Biochemist: The target is the ribosomal protein S18 acetylase RimI, from the Terrabacteria group: MTFKSITNDELQTCAELLMRTYNCPPWNDRWTAESALRYVSEFFGFPRFFGFAAFEGDELVGAMFCREHTWYTNDELYVDEFFIAPEHQRKGYGAAMLKYAEDYIKSKGLAGFTLLTNRYMPAPRFYEKNGFTTAEHVMFMYKEV

The starting design is a 91-residue minibinder: MTKYFKYFRELLDDPEEIEELDKAAEVIEAAIRKVKDSGSDEDVEELLQLLASFFDKFFGDEDFAFGPLPPGFKDHGPKSNFVENLIEDLP

A model of the two together, with the target as the first chain:
């Protein structure tokens, strides 16, 4: 498995993979080519962006889109998006991509990962298995206008 | 069975596990219909809990798909796009 930094040249390919992945179960989304590209392009444009694509041979396996996040005691790596192509799921590639990002965290002196995930989807189990802990004192809120 | 659960069914190889998935899918599809009929927050919460249990039972010990953030505002409430899309997939 090899890793490549995401630059402007990779955004189209990552967007196509995101759309194909999230338009399938379990997420069952309705991404278009245009909305998917806009979505990943916004992450790419964040300050302190860190993102990479993972390959098995010539085949794109998945991508992770992150940004470094400032805090007064320690900086963290925030994961904006993380997806694996449907045909490459359940093969240990997720854990390998986390390890690659962990090596980055160590090299930059960051404290660790932070992210949001949907409690009703499979991802929480994957993150717990890989050493993530739920921050029970935090909640995500919304208001319809 | 909707195409949503057919997708997961195709990921399994064990006939006993497939039979268990078929039974779980039937229960969850009934819960989707209940949400379609009532639209109540309670029925949506029940549906989401059934889905979470389904994923934990059949896919909890495996490196499954990660989608760390639900996209968009409505994927965080009772009338989420995810729930609406499940209703649309009913026959």
């Amino acid at each position: 498995m090899t890793f490549k930094s995401i630059t402007n040249d990779e955004l189209q390919t990552c967007a196509e993979l995101l759309m194909r992945t999230y338009n399938c179960p379990p997420w069952n989304d309705r991404w278009t080519a245009e909305s998917a590209l806009r979505y990943v392009s916004e992450f790419f444009g964040f300050p302190r962006f860190f993102g990479f694509a993972a390959f098995e041979g010539d085949e794109l396996v998945g991508a992770m889109f992150c940004r470094e996040h400032t805090w007064y005691t320690n900086d963290e790596l925030y994961v904006d998006e993380f997806f694996i192509a449907p045909e490459h799921q359940r093969k240990g590639y997720g854990a390998a991509m986390l390890k690659y990002a962990e090596d980055y965290i160590k090299s930059k002196g960051l404290a660790g990962f932070t992210l949001l995930t949907n409690r009703y989807m499979p991802a929480p189990r994957f993150y717990e298995k890989n050493g993530f802990t739920t921050a029970e004192h935090v909640m995500f809120m919304y208001k319809e206008v | 069975m909707t195409k949503y659960f057919k997708y997961f069914r195709e990921l399994l190889d064990d006939p006993e596990e497939i039979e268990e998935l078929d039974k779980a899918a039937e229960v969850i599809e009934a819960a989707i219909r209940k949400v379609k009929d009532s639209g109540s927050d309670e029925d949506v919460e029940e549906l989401l809990q059934l889905l979470a249990s389904f994923f934990d039972k059949f896919f909890g010990d495996e490196d499954f798909a990660f989608g760390p953030l639900p996209p968009g505002f409505k994927d965080h409430g009772p009338k989420s796009n995810f729930v609406e899309n499940l209703i649309e997939d009913l026959p």

Where do they meet?

Structural biologist: The binder's first helix lies against target Pro25 and Pro26, its third against target Tyr120 to Pro122, and its fourth near target Arg30. A long binder loop runs past target Arg90 and the strand bearing Glu81, then on toward target Tyr142. All structures and binding effects here come from computational prediction, not laboratory measurement.

Biochemist: Which direction does binding move when binder phenylalanine 55 changes to tyrosine?

Structural biologist: Sharply downward, the prediction says. Phe55, in the third helix, nestles against target Pro26, Met121 and Pro122. The variant has no reliable placement, so I can only infer that this largely nonpolar patch has no room or partner for a hydroxyl.

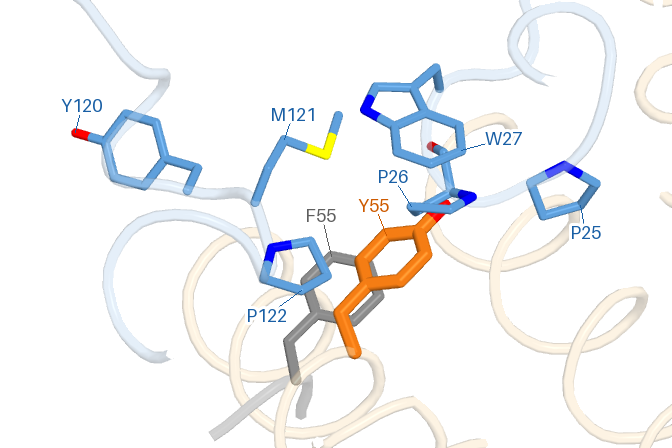
Phenylalanine 55 to tyrosine, overlaid on the earlier pose near target Pro26, Met121 and Pro122, with the old side chain gray, the new orange and target residues blue. Here and below, any dashes link polar atoms that lie close in one sampled model; the text goes by what most predictions agree on, which may be fewer bonds.

Biochemist: Does combining tyrosine 7 to isoleucine, phenylalanine 64 to aspartate, phenylalanine 66 to methionine and histidine 76 to tryptophan weaken the interaction?

Structural biologist: No, the predicted interaction is essentially unaffected. Ile7 still meets target Pro25. In the loop, Asp64 gives up packing against target Pro26, Arg90 and Pro122, Met66 remains loosely engaged, and Trp76 adds target Tyr142. Losses and gains may cancel.

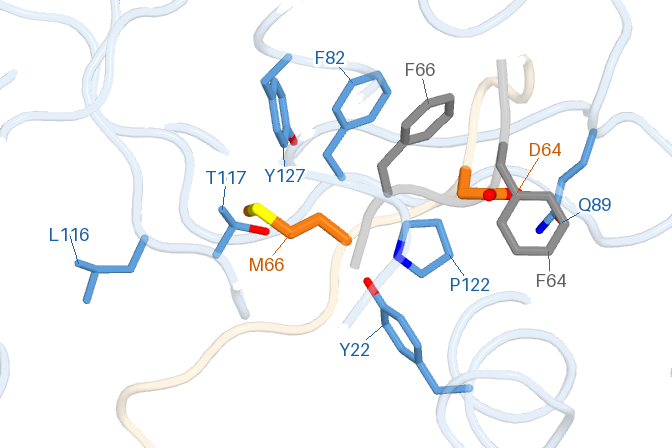
Phenylalanine 66 to methionine and phenylalanine 64 to aspartate, with target Tyr22, Phe82, Gln89 and Pro122.

Biochemist: How should histidine 76 to tyrosine rank against the running best, still the starting design?

Structural biologist: Level with it in predicted binding. The larger ring keeps target Phe140 and reaches Tyr142 too, but the extra contact brings no evident benefit.

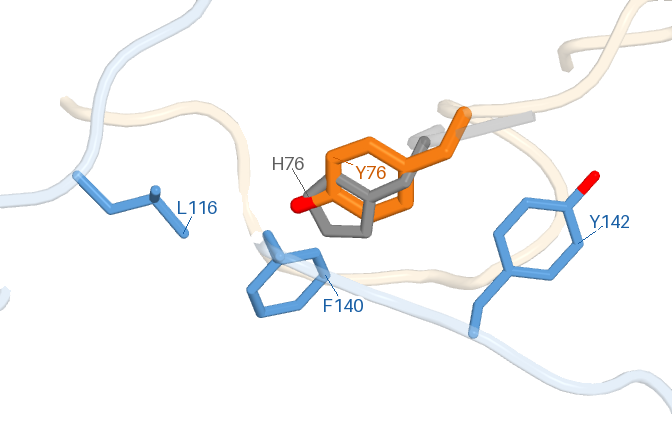
Histidine 76 to tyrosine, with target Leu116, Phe140 and Tyr142.

Biochemist: Does alanine 65 to serine make the binder stickier?

Structural biologist: No, about equally sticky, as modelled. Loop residue Ala65 has no consistent partner, whereas serine touches target Trp27 and Phe83 and hydrogen-bonds to the target's Ile84 backbone. Binder Phe64 meanwhile leaves target Arg90, perhaps offsetting that.

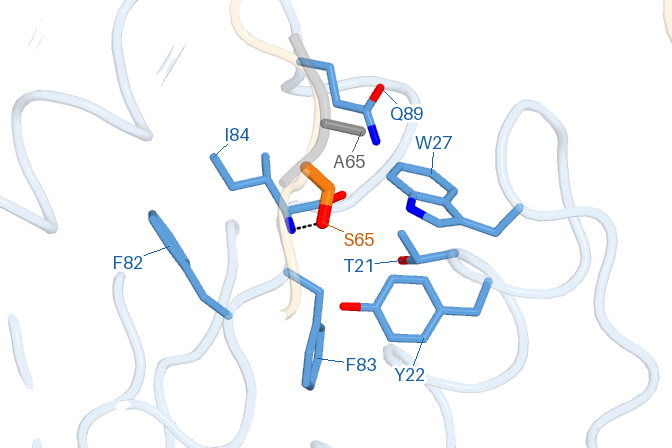
Alanine 65 to serine, with target Trp27, Phe83 and Ile84.

Biochemist: If we change glutamate 62 to lysine, should we expect improvement?

Structural biologist: No, expect a decline. Glu62, in the loop, forms a salt bridge with target Arg90. The variant cannot be placed with confidence, but reversing the charge plausibly turns attraction into repulsion.

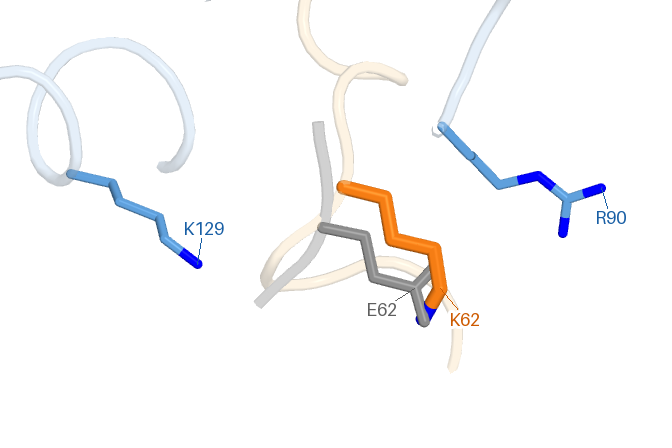
Glutamate 62 to lysine, with target Arg90 and Lys129.

Biochemist: Does the phenylalanine 8 to leucine variant retain less affinity than the running best?

Structural biologist: Yes, it is predicted to retain less. Phe8, in the first helix, rests on target Pro25 and Pro26. Aromatic faces pair well with proline rings, which leucine probably cannot match, though the variant's binding geometry is uncertain.

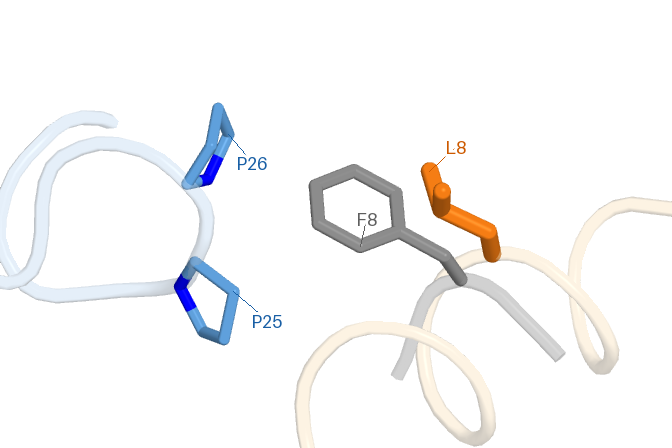
Phenylalanine 8 to leucine, with target Pro25 and Pro26.

Biochemist: Which way does binding move with phenylalanine 73 to isoleucine?

Structural biologist: Upward in the prediction, making this the running best. The smaller, branched loop residue keeps target Tyr142 and Glu144 but releases Lys143. Elsewhere, binder Asp63 gains a hydrogen bond to the target's Arg90 backbone, and the fourth helix rearranges its contacts. The loop may settle better, though the local contacts alone don't explain the gain.

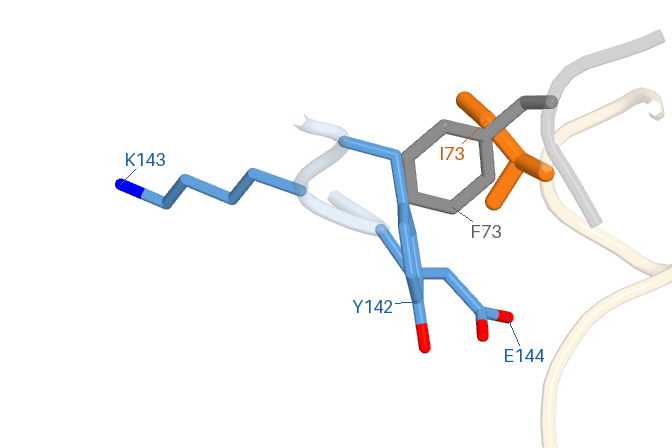
Phenylalanine 73 to isoleucine, with target Tyr142, Lys143 and Glu144.

Biochemist: Does alanine 65 to glutamine weaken the interaction?

Structural biologist: Yes, it weakens the modelled interaction. In the running best, Ala65 sits against target Pro26 and Trp27. Glutamine meets target Ile84 instead, and binder Asp63 loses hydrogen bonds to the target backbone at Arg90, Lys91 and Tyr93. Since serine is tolerated in the earlier trial, length may be the problem.

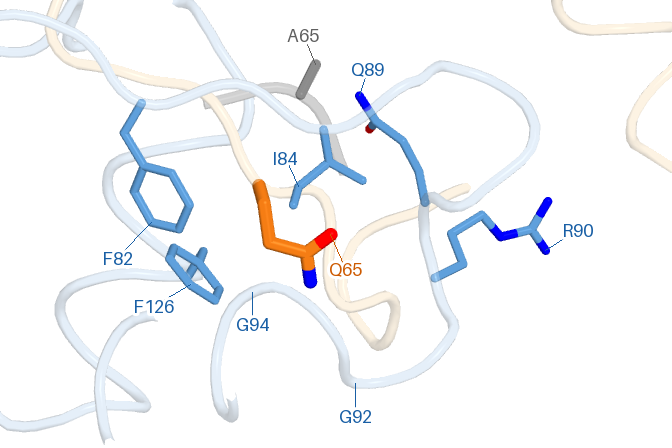
Alanine 65 to glutamine, with the old binder overlaid on the new pose near target Ile84, Gln89 and Arg90.

Biochemist: Where does glutamine 49 to glutamate rank against the running best?

Structural biologist: Level with it, by prediction. Glu49, in the third helix, packs against target Tyr120, which glutamine only grazes, but binder Glu45 loses its hydrogen bond to that tyrosine. It looks like an even trade, and Gln49 stays.

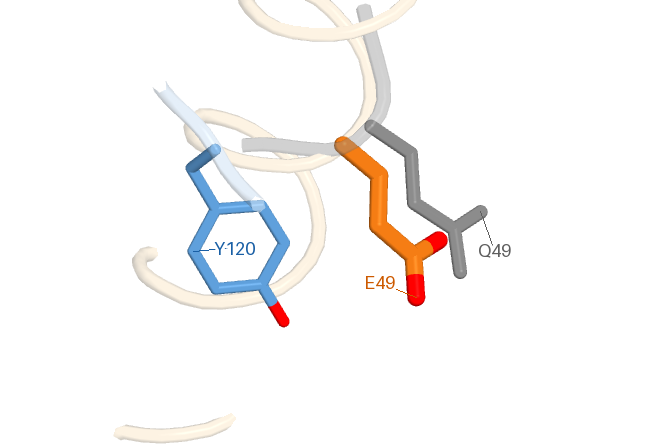
Glutamine 49 to glutamate, with target Tyr120.

Biochemist: Does leucine 69 to serine make the binder stickier?

Structural biologist: Yes, it is predicted to be stickier, and Ser69 joins Ile73 in the running best. Leucine at this loop position presses on target Tyr39 and Glu81, while serine touches target Tyr22 and hydrogen-bonds to Glu81. A hydroxyl probably suits that carboxylate better than a hydrocarbon does. Target Arg30 also trades a salt bridge with binder Glu88 for a hydrogen bond with binder Asn81.

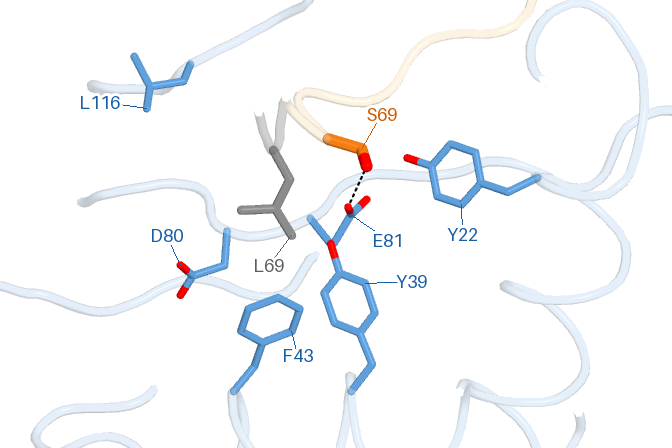
Leucine 69 to serine, with target Tyr22, Tyr39 and Glu81.

Biochemist: Should we expect improvement from phenylalanine 64 to leucine?

Structural biologist: No, expect weaker binding. Both side chains lie against target Arg90 and Pro122, so those contacts don't explain it, although binder Pro71 does lose target Asn118. Aspartate at position 64 is tolerated in the earlier combination, so I can't call the ring essential.

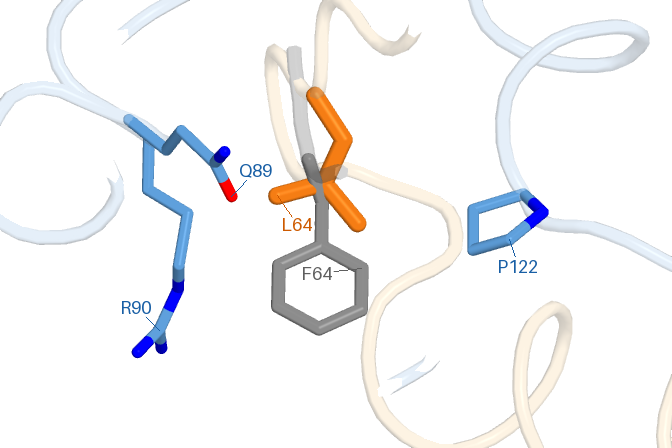
Phenylalanine 64 to leucine, with target Gln89, Arg90 and Pro122.

Biochemist: Does phenylalanine 55 to aspartate leave less affinity than the running best has?

Structural biologist: Yes, far less is predicted, and no dependable bound arrangement emerges. A short, charged group replaces the ring covering target Pro26, Met121 and Pro122. Together with the tyrosine trial, this suggests the patch wants a wholly nonpolar partner.

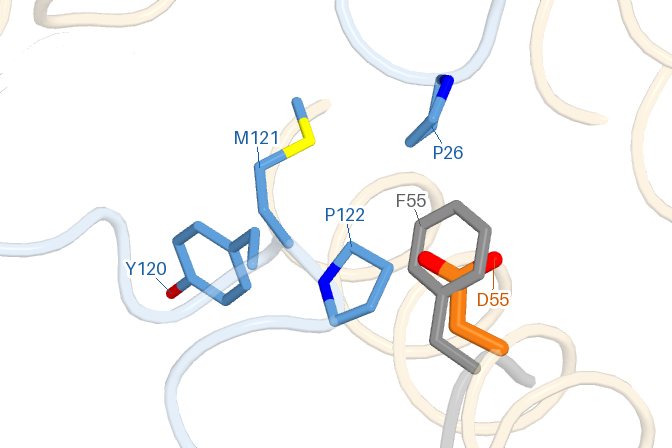
Phenylalanine 55 to aspartate, with target Pro26, Met121 and Pro122.

Biochemist: Which direction does binding take with leucine 48 to valine?

Structural biologist: Steeply downward, as computed. Leu48, in the third helix, leans on target Tyr120. Valine touches target Arg119 as well, but the binder shifts, and its Tyr4 and Phe8 lose target Pro25. Perhaps the shorter side chain draws this helix inward at the first helix's expense.

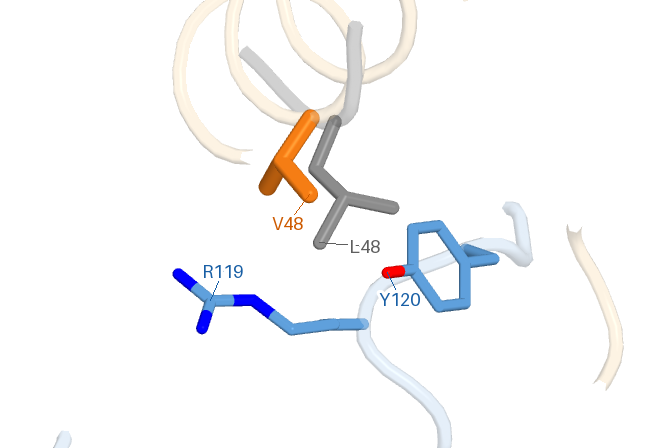
Leucine 48 to valine, with the old binder overlaid on the new pose near target Arg119 and Tyr120.

Biochemist: Does the interaction weaken when the binder combines aspartate 61 to glycine, phenylalanine 66 to leucine, histidine 76 to tyrosine and phenylalanine 82 to leucine?

Structural biologist: No, the predicted interaction tightens, and all four substitutions carry forward. Gly61 loses a backbone hydrogen bond to target Lys129. Leu66 keeps target Phe82, Ile84 and Phe126, Tyr76 adds target Phe140, and binder Leu82, in the fourth helix, stays on target Met121. Binder Pro68 also gains a backbone hydrogen bond with target Thr117. The loop may fit more comfortably, but no single substitution earns the credit, and Tyr76 alone is neutral in the starting design.

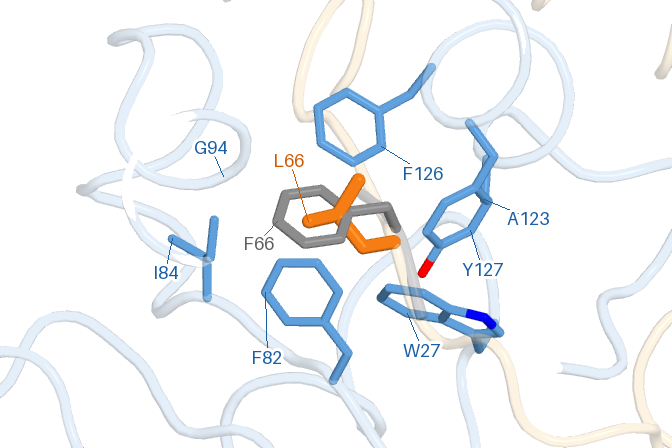
Phenylalanine 66 to leucine, with target Phe82, Ile84 and Phe126.

Biochemist: How should a variant with glycine 61 to glutamate, leucine 66 to methionine, proline 70 to leucine and isoleucine 73 to glutamine rank?

Structural biologist: Far below the running best in predicted binding. Glu61 restores the backbone bond to target Lys129, Met66 keeps its hydrophobic neighbors, and Leu70, like proline, meets target Leu116 and Phe140. However, binder Gln73 and Lys74 no longer pack against target Glu144, and Pro68 loses its bond to target Thr117. Losing proline's rigidity or isoleucine's packing could unsettle the loop, but this trial cannot separate the substitutions.

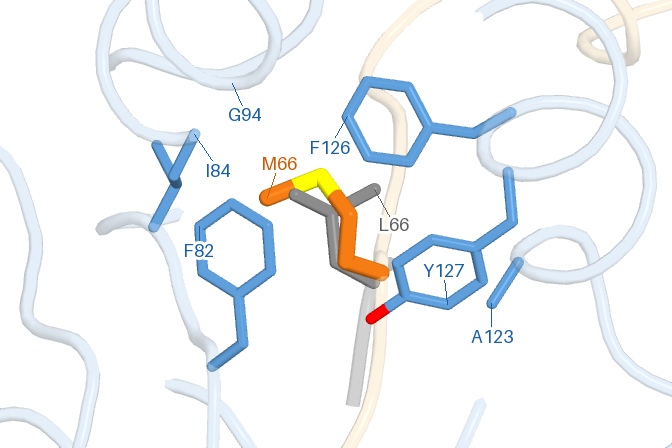
Leucine 66 to methionine, with target Phe82, Ile84, Gly94 and Phe126.

Biochemist: Is the binder stickier with phenylalanine 8 to alanine, leucine 48 to isoleucine, phenylalanine 64 to leucine and glycine 67 to leucine?

Structural biologist: No, it is predicted to be much less sticky, with no trustworthy placement. Alanine removes the ring facing target Pro25 and Pro26, isoleucine reshapes the side chain facing target Tyr120, and Leu64 is unfavorable alone. Gly67 pairs backbone to backbone with target Phe82, where a side chain might crowd the strand. Any of these could contribute.

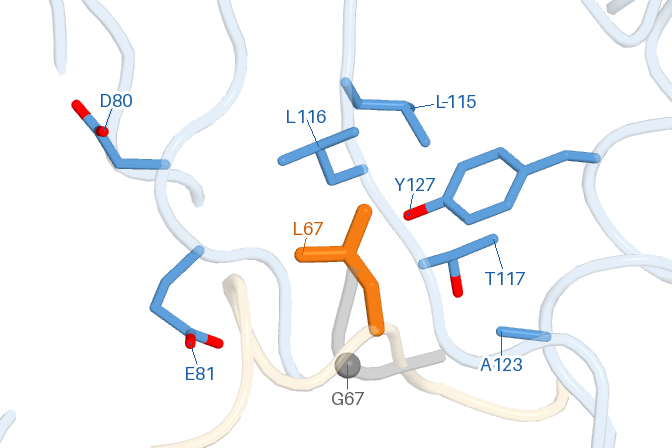
Glycine 67 to leucine, with target Asp80, Glu81, Leu115 and Thr117.

Biochemist: Which design is best overall?

Structural biologist: The one carrying Gly61, Leu66, Ser69, Ile73, Tyr76 and Leu82. It has a confidently modelled interface and is predicted to bind far better than the start. Its sequence is: MTKYFKYFRELLDDPEEIEELDKAAEVIEAAIRKVKDSGSDEDVEELLQLLASFFDKFFGGEDFALGPSPPGIKDYGPKSNLVENLIEDLP

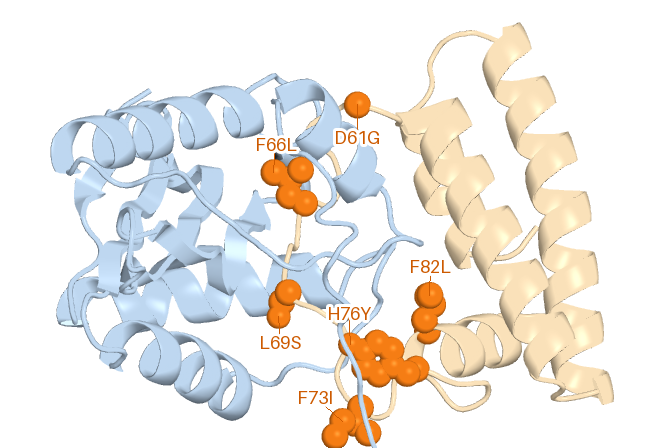
The final complex, with the target pale blue, the binder pale orange and side chains that differ from the start as orange spheres.

Biochemist: So what does this target want from a binder?

Structural biologist: On the helices, the predictions favor well-fitted hydrophobic anchors: Phe8 on target Pro25 and Pro26, Leu48 on target Tyr120, and Phe55 on target Pro26, Met121 and Pro122.

In the loop, they favor an acidic residue at 62 facing target Arg90, a small one at 65, and a small hydrogen-bond donor at 69 beside target Glu81. They prefer phenylalanine to leucine at 64, and isoleucine to phenylalanine at 73. Binder Asp63, Gly67 and Pro68 hydrogen-bond to the target backbone and look worth preserving, though no trial isolates them.

They argue against polarity at 55, positive charge at 62, a long side chain at 65, and smaller anchors at 8 or 48. Extra contacts at 49 or 76 are not enough alone to improve predicted binding.